# Exploring mutations in a minibinder against a bacterial protein-tyrosine-phosphatase

The target is a bacterial protein-tyrosine-phosphatase: MRFNNILIVCVGNICRSPMTEAIFKLHLQQAQSPIKVSSAGIGALIGHPADPFVNEILREQKGIDCSAHRARQLNKEMLAESELILVMENVHCKKIKRQFPAACGKVHLLGNWSNFEIPDPYKMPKQFFVDIYHLILQGVEEWQTKLT

The starting minibinder is: GRRRRRRRRRIRRRRRRFLKYARQAKLQLEQLEQQLKDGEKKNNPEFKKYLKDFKYNYKRLKKYVKKLKKQEKKEEKKEKQ

The two are predicted to dock like this:
């Protein structure tokens, strides 16, 4: 199967999915892959930037600046444009399948290959964000090996 | 076998780490709720929103740790078979 567009989904689109989008974009760019990555939220804080800890950690760990990120609400068009939709928790998967049944076959956990979920770091200490960064990195790397 | 035992140890380490966060969050939540009871922050809507969001995130963290505990038990059961 060929993947041209990957959509990363969490709830607010300010913590987990912007971090995942940024890491995935960097890794695919380094691999010279034409796959495009975007993100959205099931209940987005529309127009908000990424959480400050997200930008701090991405800068520290990967040299990435995500200050231009603005949260956006997941919609049918975003799902239709993407061949792969990656979510953080099984409850996100169920929500998307219920609200958008046409996307059912495209939705998977970011942690699918090692069977893990990624907890919401919102309002948690920076070290919590560091721990979920490592979970996100594992998920991105595992998916990347399947896509290339 | 060795792969299943390694996976169970990884899940256990993850559970212990996030349980530590849950314990820290519980202590902070108790302090915040006491501030509300003492009236210091009773009429502060920003504090009430912060407390509501914190409480919600704490509940979600507890559920995540509980899921890891269940997953750890499932792997332990499979190891014994």
């Amino acid at each position: 199967m060929r993947f041209n567009n990957i959509l990363i989904v969490c709830v607010g689109n300010i913590c987990r999915s912007p971090m995942t989008e940024a890491i995935f974009k960097l890794h695919l760019q380094q691999a010279q892959s034409p796959i495009k990555v975007s993100s959205a939220g099931i209940g987005a804080l529309i127009g908000h930037p990424a959480d400050p800890f997200v930008n701090e950690i991405l800068r520290e760990q990967k040299g990435i600046d995500c200050s231009a990120h603005r949260a956006r609400q997941l919609n049918k068009e975003m799902l239709a444009e993407s061949e792969l939709i990656l979510v953080m928790e099984n409850v996100h998967c169920k929500k998307i399948k219920r609200q958008f049944p046409a996307a059912c076959g495209k939705v998977h956990l970011l942690g699918n290959w090692s069977n893990f979920e990624i907890p919401d770091p919102y309002k948690m200490p920076k070290q919590f964000f560091v721990d979920i960064y490592h979970l996100i990195l594992q998920g991105v790397e595992e998916w990347q090996t399947k896509l290339t | 076998g060795r792969r299943r035992r390694r996976r169970r140890r990884r899940i256990r380490r993850r559970r212990r780490r996030f349980l530590k966060y849950a314990r820290q969050a519980k202590l902070q939540l108790e302090q915040l709720e006491q501030q509300l009871k003492d009236g210091e922050k009773k009429n502060n809507p920003e504090f009430k929103k912060y407390l509501k969001d914190f409480k919600y995130n704490y509940k979600r963290l507890k559920k995540y740790v509980k899921k890891l505990k269940k997953q750890e038990k499932k792997e332990e059961k499979k190891e014994k078979q």

All structures and outcomes described here come from computation, and none was measured in an experiment.

## K67L

What happens when K67, in the binder's second helix, becomes leucine? The mutation is predicted to be very harmful. The lysine forms a salt bridge with the target's E117, whereas leucine only grazes that residue. A hydrocarbon side chain cannot pair with a carboxylate, which probably explains the loss, and new polar contacts from the binder's R14 and R17 do not make up for it. The starting design remains the parent sequence, the one on which the next mutation is made.

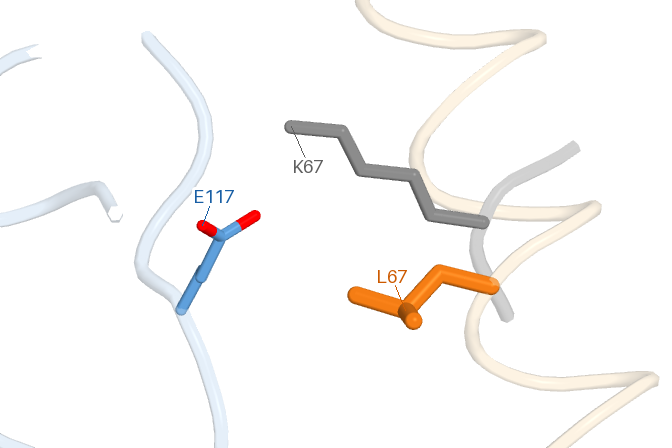
K67L is shown beside the target's E117, with the old side chain in gray, the new one in orange and target residues in blue. In every panel, a dashed line is a polar contact in that particular model; the text goes by what most predictions agree on, which may be fewer bonds.

## Y21H

How does histidine compare with tyrosine at position 21 of the first helix? This mutant is expected to be a stronger binder. Tyrosine lies against the target's Q127, F128 and D131, with hydrogen bonds to D131 and the backbone of Q127. Histidine gives up the backbone bond and the packing on D131, but retains the rest.

Meanwhile, the binder's R17 gains a salt bridge with D131, F18 packs against that same aspartate, and R14 hydrogen-bonds to the target's Q138. The smaller ring may let its neighbors settle more favorably here, although the two arginine contacts also appear with K67L and cannot ensure a gain. Y21H joins the parent sequence.

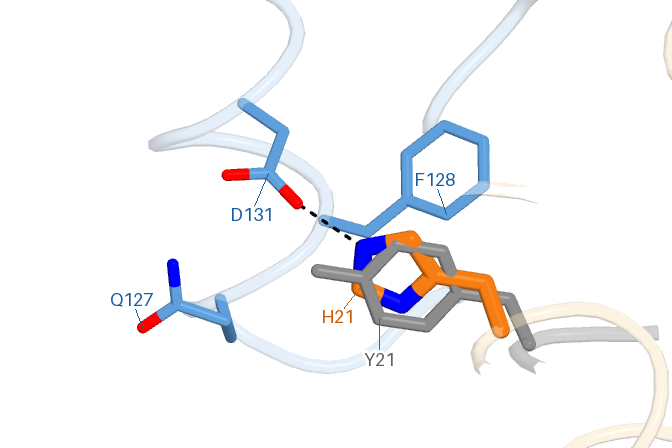
Y21H is shown with the target's Q127, F128 and D131.

## R17L

What does leucine do in place of R17, one turn earlier in the first helix? The swap is predicted to be harmless, with no real gain either. Leucine still rests against the target's D131 but cannot form the salt bridge. The binder's R14 also loses its bond to Q138, and D53 its contact with the target's K123. Packing without a charge pair seems sufficient at this position. The parent sequence keeps arginine.

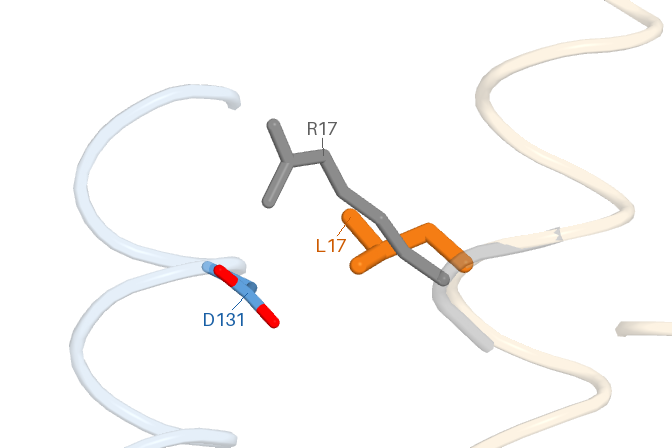
R17L is shown next to the target's D131.

## F18Y

What follows from adding a hydroxyl to the ring of F18 in the first helix? The result is a large predicted loss. Phenylalanine sits among the target's P119, F128, D131, I132 and L135, a mostly nonpolar patch. With tyrosine, the complex cannot be modelled reliably, so its contacts are unknown. The hydroxyl may crowd the site or become buried without a partner. F18 stays.

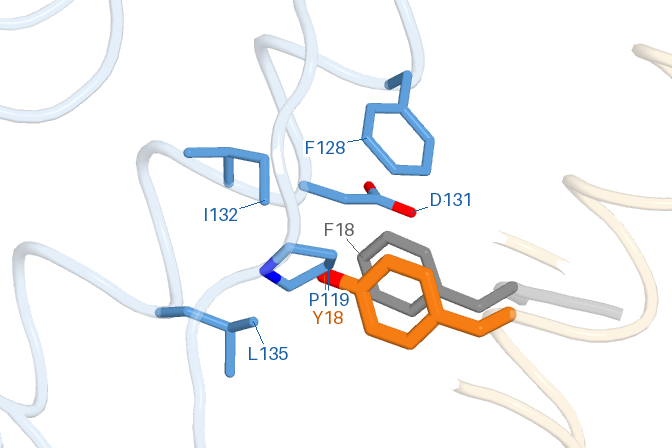
F18Y is shown among the target's P119, F128, D131, I132 and L135.

## N57S

How does the binder respond to serine in place of N57 in the second helix? The mutation is expected to enhance affinity. Both side chains hydrogen-bond to the backbone of the target's Y122, so the difference lies around them. The binder's A25 now touches the target's M124 and D53 touches Y122, while R14 loses its bond to Q138. Serine may hold the same backbone while letting this target loop nestle closer. The parent sequence now carries Y21H + N57S.

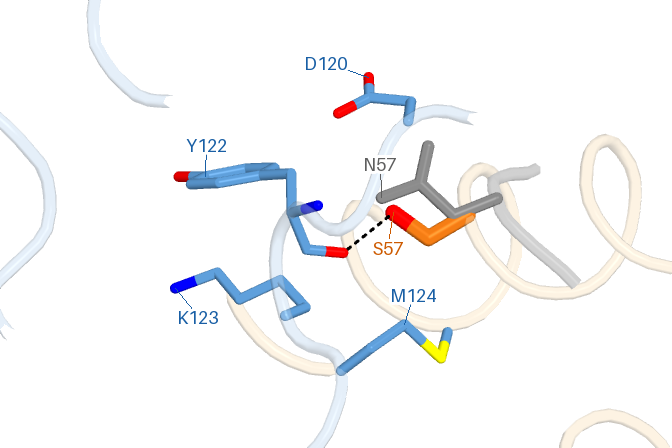
N57S is shown with the target's D120, Y122, K123 and M124.

## F18I

How does isoleucine fare at position 18 of the first helix? This mutant is expected to be a much weaker binder. Of the patch that phenylalanine covers, isoleucine reaches only the target's F128. The binder's I11 gains a contact with S114 and R14 regains its bond to Q138, but packing on the target's F116, K123 and M124 is lost. A short, branched side chain apparently cannot replace the broad ring, even though it is nonpolar. The mutation is dropped.

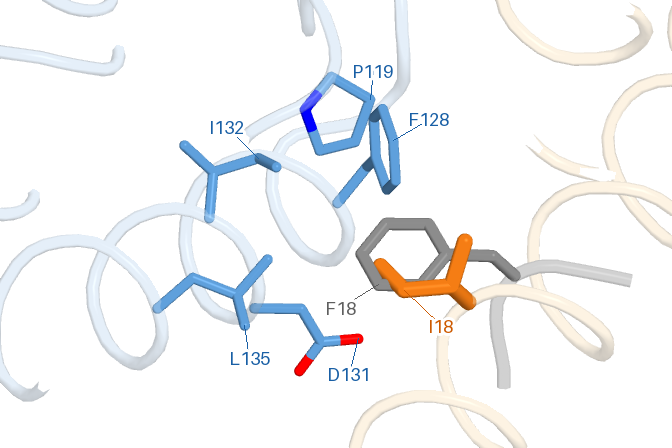
F18I is shown among the target's P119, F128, D131, I132 and L135.

## D53E

What comes of lengthening D53, in the second helix, to glutamate? Little change in affinity is predicted. Aspartate touches the target's Y122 and K123. Glutamate gives up Y122 but stays against K123 and forms a salt bridge with it. The exchange may simply balance out, as charge pairs often add little when they compete with water. The parent sequence retains D53.

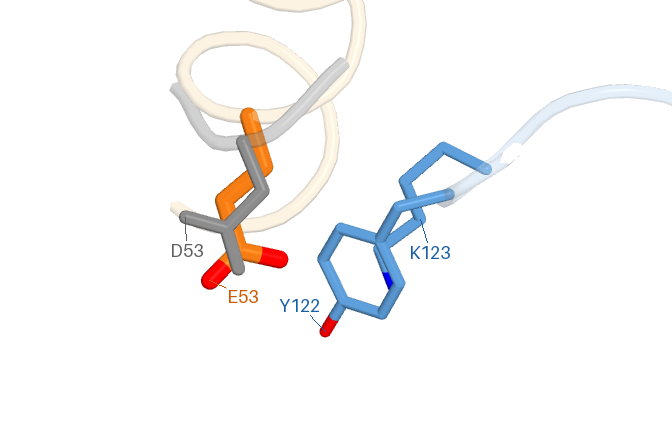
D53E is shown beside the target's Y122 and K123.

## L19G

What is the effect of reducing L19, in the first helix, to glycine? It is predicted to be harmless. Neither residue makes a lasting contact with the target, which probably explains the tolerance, though the binder's D53 does slip away from Y122. Glycine generally destabilizes helices, so this outcome is no reason to favor it. Leucine is kept.

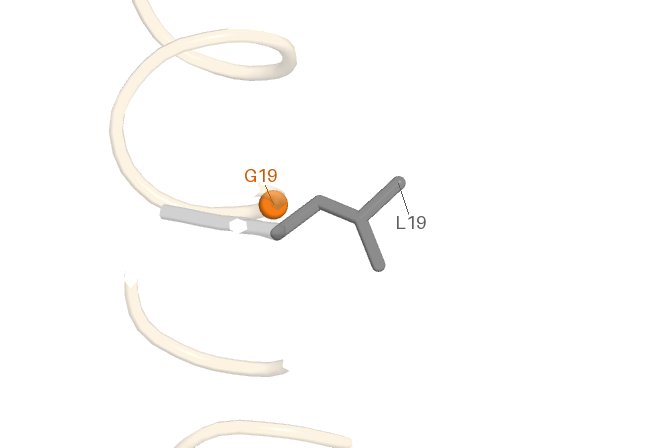
L19G is shown with no target residue close enough to be drawn.

## F18V

What does valine make of position 18 in the first helix? It is expected to reduce affinity sharply. Like isoleucine, it touches the target's F128 and leaves P119, D131, I132 and L135 out of reach. The binder's H21 adds packing on D131, while Y64 loses its packing on E117. Again, the likely problem is too little side chain to fill the site. Phenylalanine remains in the parent sequence.

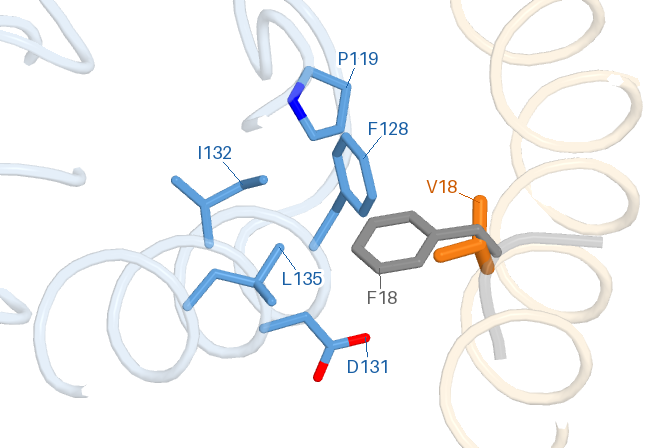
F18V is shown among the target's P119, F128, D131, I132 and L135.

## Y58H

How does the design take histidine in place of Y58 in the second helix? There is no appreciable predicted gain or loss. Both rings merely brush the target's M124, and no other contacts shift. The position seems too peripheral for the choice between them to matter, and the parent sequence is unchanged.

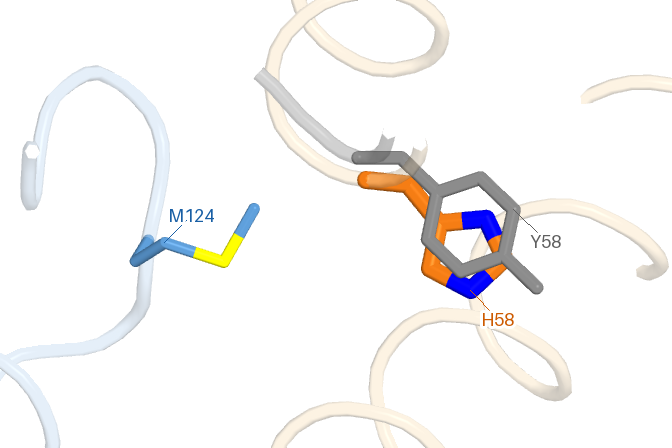
Y58H is shown near the target's M124.

## Y64E

What happens if Y64 in the second helix becomes glutamate? A large predicted loss follows. Tyrosine lies against the target's E117 and P119 and hydrogen-bonds to the backbone of E117. The mutant yields no trustworthy binding arrangement, so the explanation is an inference: glutamate removes a ring well suited to packing on proline and brings a negative charge close to an acidic target residue. Y64 is retained.

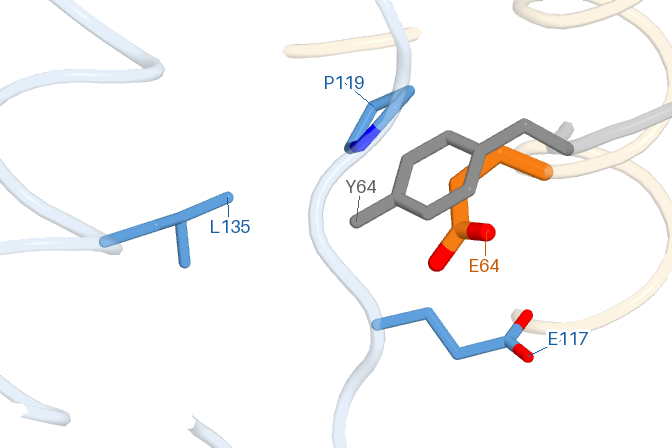
Y64E is shown with the target's E117, P119 and L135.

## F54Y

What does an added hydroxyl do at F54 in the second helix? This mutation is predicted to be harmless but no improvement. Phenylalanine only skims the target's K123 and M124, whereas tyrosine rests properly against M124. Unlike position 18, this site probably lies at the rim, with room for a polar tip. The mutation is not carried forward.

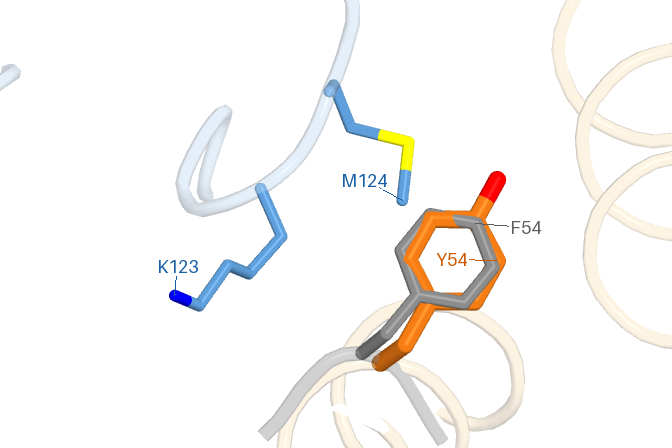
F54Y is shown beside the target's K123 and M124.

## H21K

How does lysine compare with H21 in the first helix? The mutant is expected to be a far weaker binder. Histidine packs against the target's Q127 and F128 while hydrogen-bonding to D131. Lysine could in principle pair with that aspartate, yet no dependable model of the complex emerges. A flexible, charged chain may be a poor substitute for a flat ring next to F128. Histidine stays.

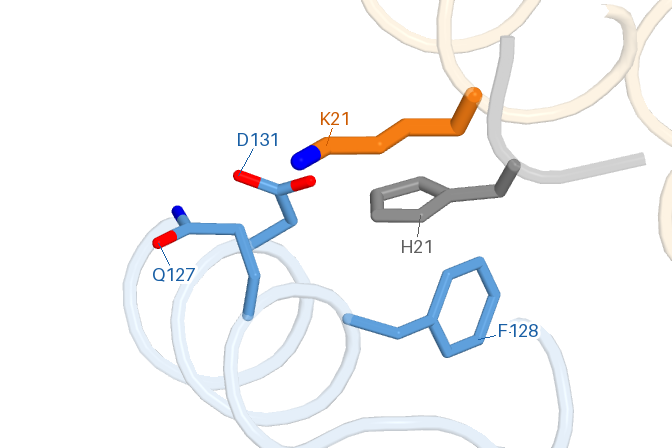
H21K is shown with the target's Q127, F128 and D131.

## H21Y

What happens when position 21 returns to tyrosine, now that S57 is present? Predicted affinity stays about the same. Tyrosine keeps histidine's contacts, packs on the target's D131 and adds hydrogen bonds to the backbone of Q127 and F128. The binder's R60 also gains a salt bridge with D120. In exchange, R14 loses the target's F116, and F18 loses D131 and L135.

These shifts may cancel. Histidine's earlier advantage therefore seems to depend on the surrounding sequence, with either ring serving here. The parent sequence keeps H21.

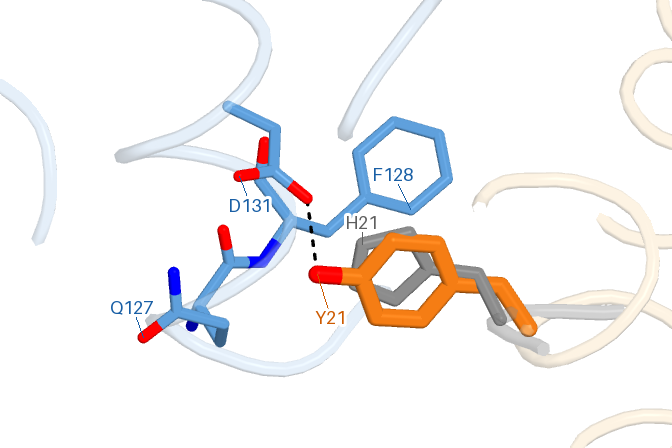
H21Y is shown with the target's Q127, F128 and D131.

## R17Y

How does tyrosine fare in place of R17 in the first helix? It is predicted to be very harmful. Arginine packs against the target's D131 and forms a salt bridge with it, while the mutant cannot be placed on the target with confidence. Losing the charge is unlikely to be the whole cause, since leucine is tolerated. The wide, rigid ring more plausibly fails to fit. R17 remains.

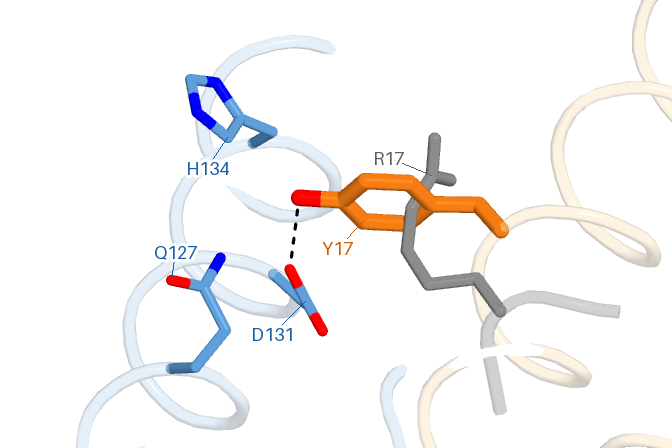
R17Y is shown near the target's Q127, D131 and H134.

## S57Q

What results from exchanging S57 in the second helix for glutamine? The mutant is expected to bind about as well as the parent sequence. Serine's bond to the backbone of the target's Y122 gives way to a hydrogen bond with D120 and packing on Y122 and K123. The binder's D53 loses both of those residues, and A25 loses M124. Glutamine seems to compensate through its own contacts, so small size is not the only way to suit this loop. Serine is kept.

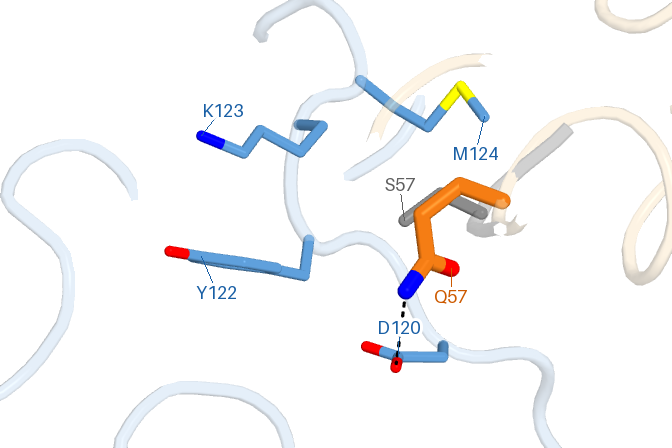
S57Q is shown with the target's D120, Y122, K123 and M124.

## F18H

What does histidine do at position 18 of the first helix? It is expected to reduce affinity greatly. Phenylalanine's packing across the target's P119, F128, D131, I132 and L135 is replaced by no credible binding arrangement. Histidine is aromatic, but it is smaller and more polar, and its nitrogens are probably costly to bury here. The parent sequence keeps F18.

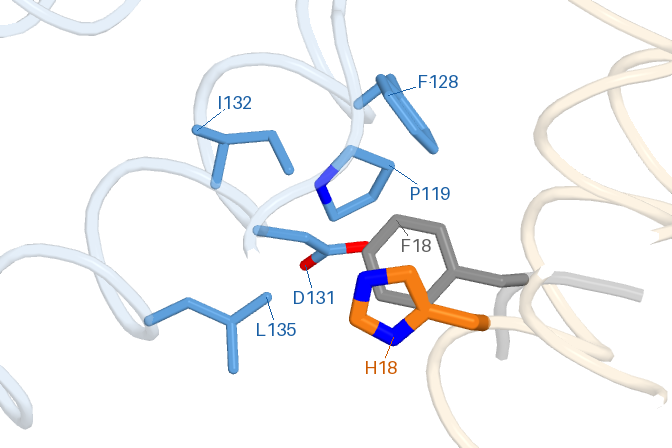
F18H is shown among the target's P119, F128, D131, I132 and L135.

## What the target wants from a binder

The best design carries Y21H + N57S and is expected to be a much stronger binder than the starting design, with a confidently modelled interface.

Its sequence is: GRRRRRRRRRIRRRRRRFLKHARQAKLQLEQLEQQLKDGEKKNNPEFKKYLKDFKYSYKRLKKYVKKLKKQEKKEEKKEKQ

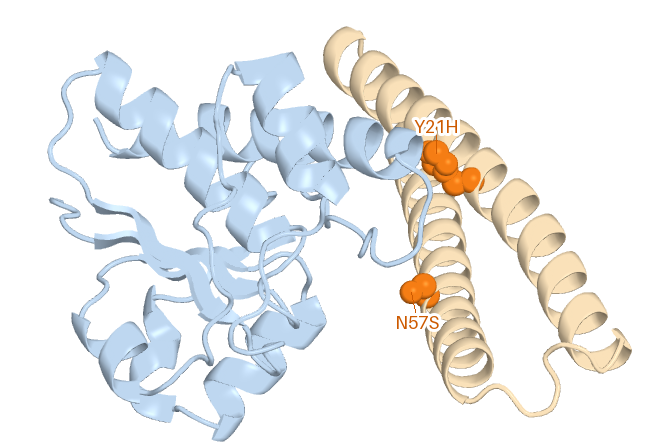
The final complex is shown with the target in pale blue, the binder in pale orange and the side chains that differ from the start as orange spheres.

On the binder's first helix, the predictions favor phenylalanine at 18, covering the target's nonpolar P119, F128, I132 and L135. Shorter aliphatic side chains and more polar rings both bring large predicted losses. Position 21 favors a ring that can pack on Q127 and F128 and hydrogen-bond to D131: histidine or, alongside S57, tyrosine, but not lysine. Position 17 accepts arginine or leucine against D131, but not tyrosine.

On the second helix, the predictions favor tyrosine at 64 against the target's E117 and P119, and lysine at 67 to pair with E117. Glutamate at 64 and leucine at 67 are best avoided. At 57, serine is favored over asparagine for bonding to the loop around Y122, and glutamine does about as well as serine. Positions 19, 53, 54 and 58 tolerate the substitutions tried, without predicted benefit.

The binder's R14, A25, Y50, R60, L61 and Q71 also contact the target, but none is mutated here, so their preferences remain unknown.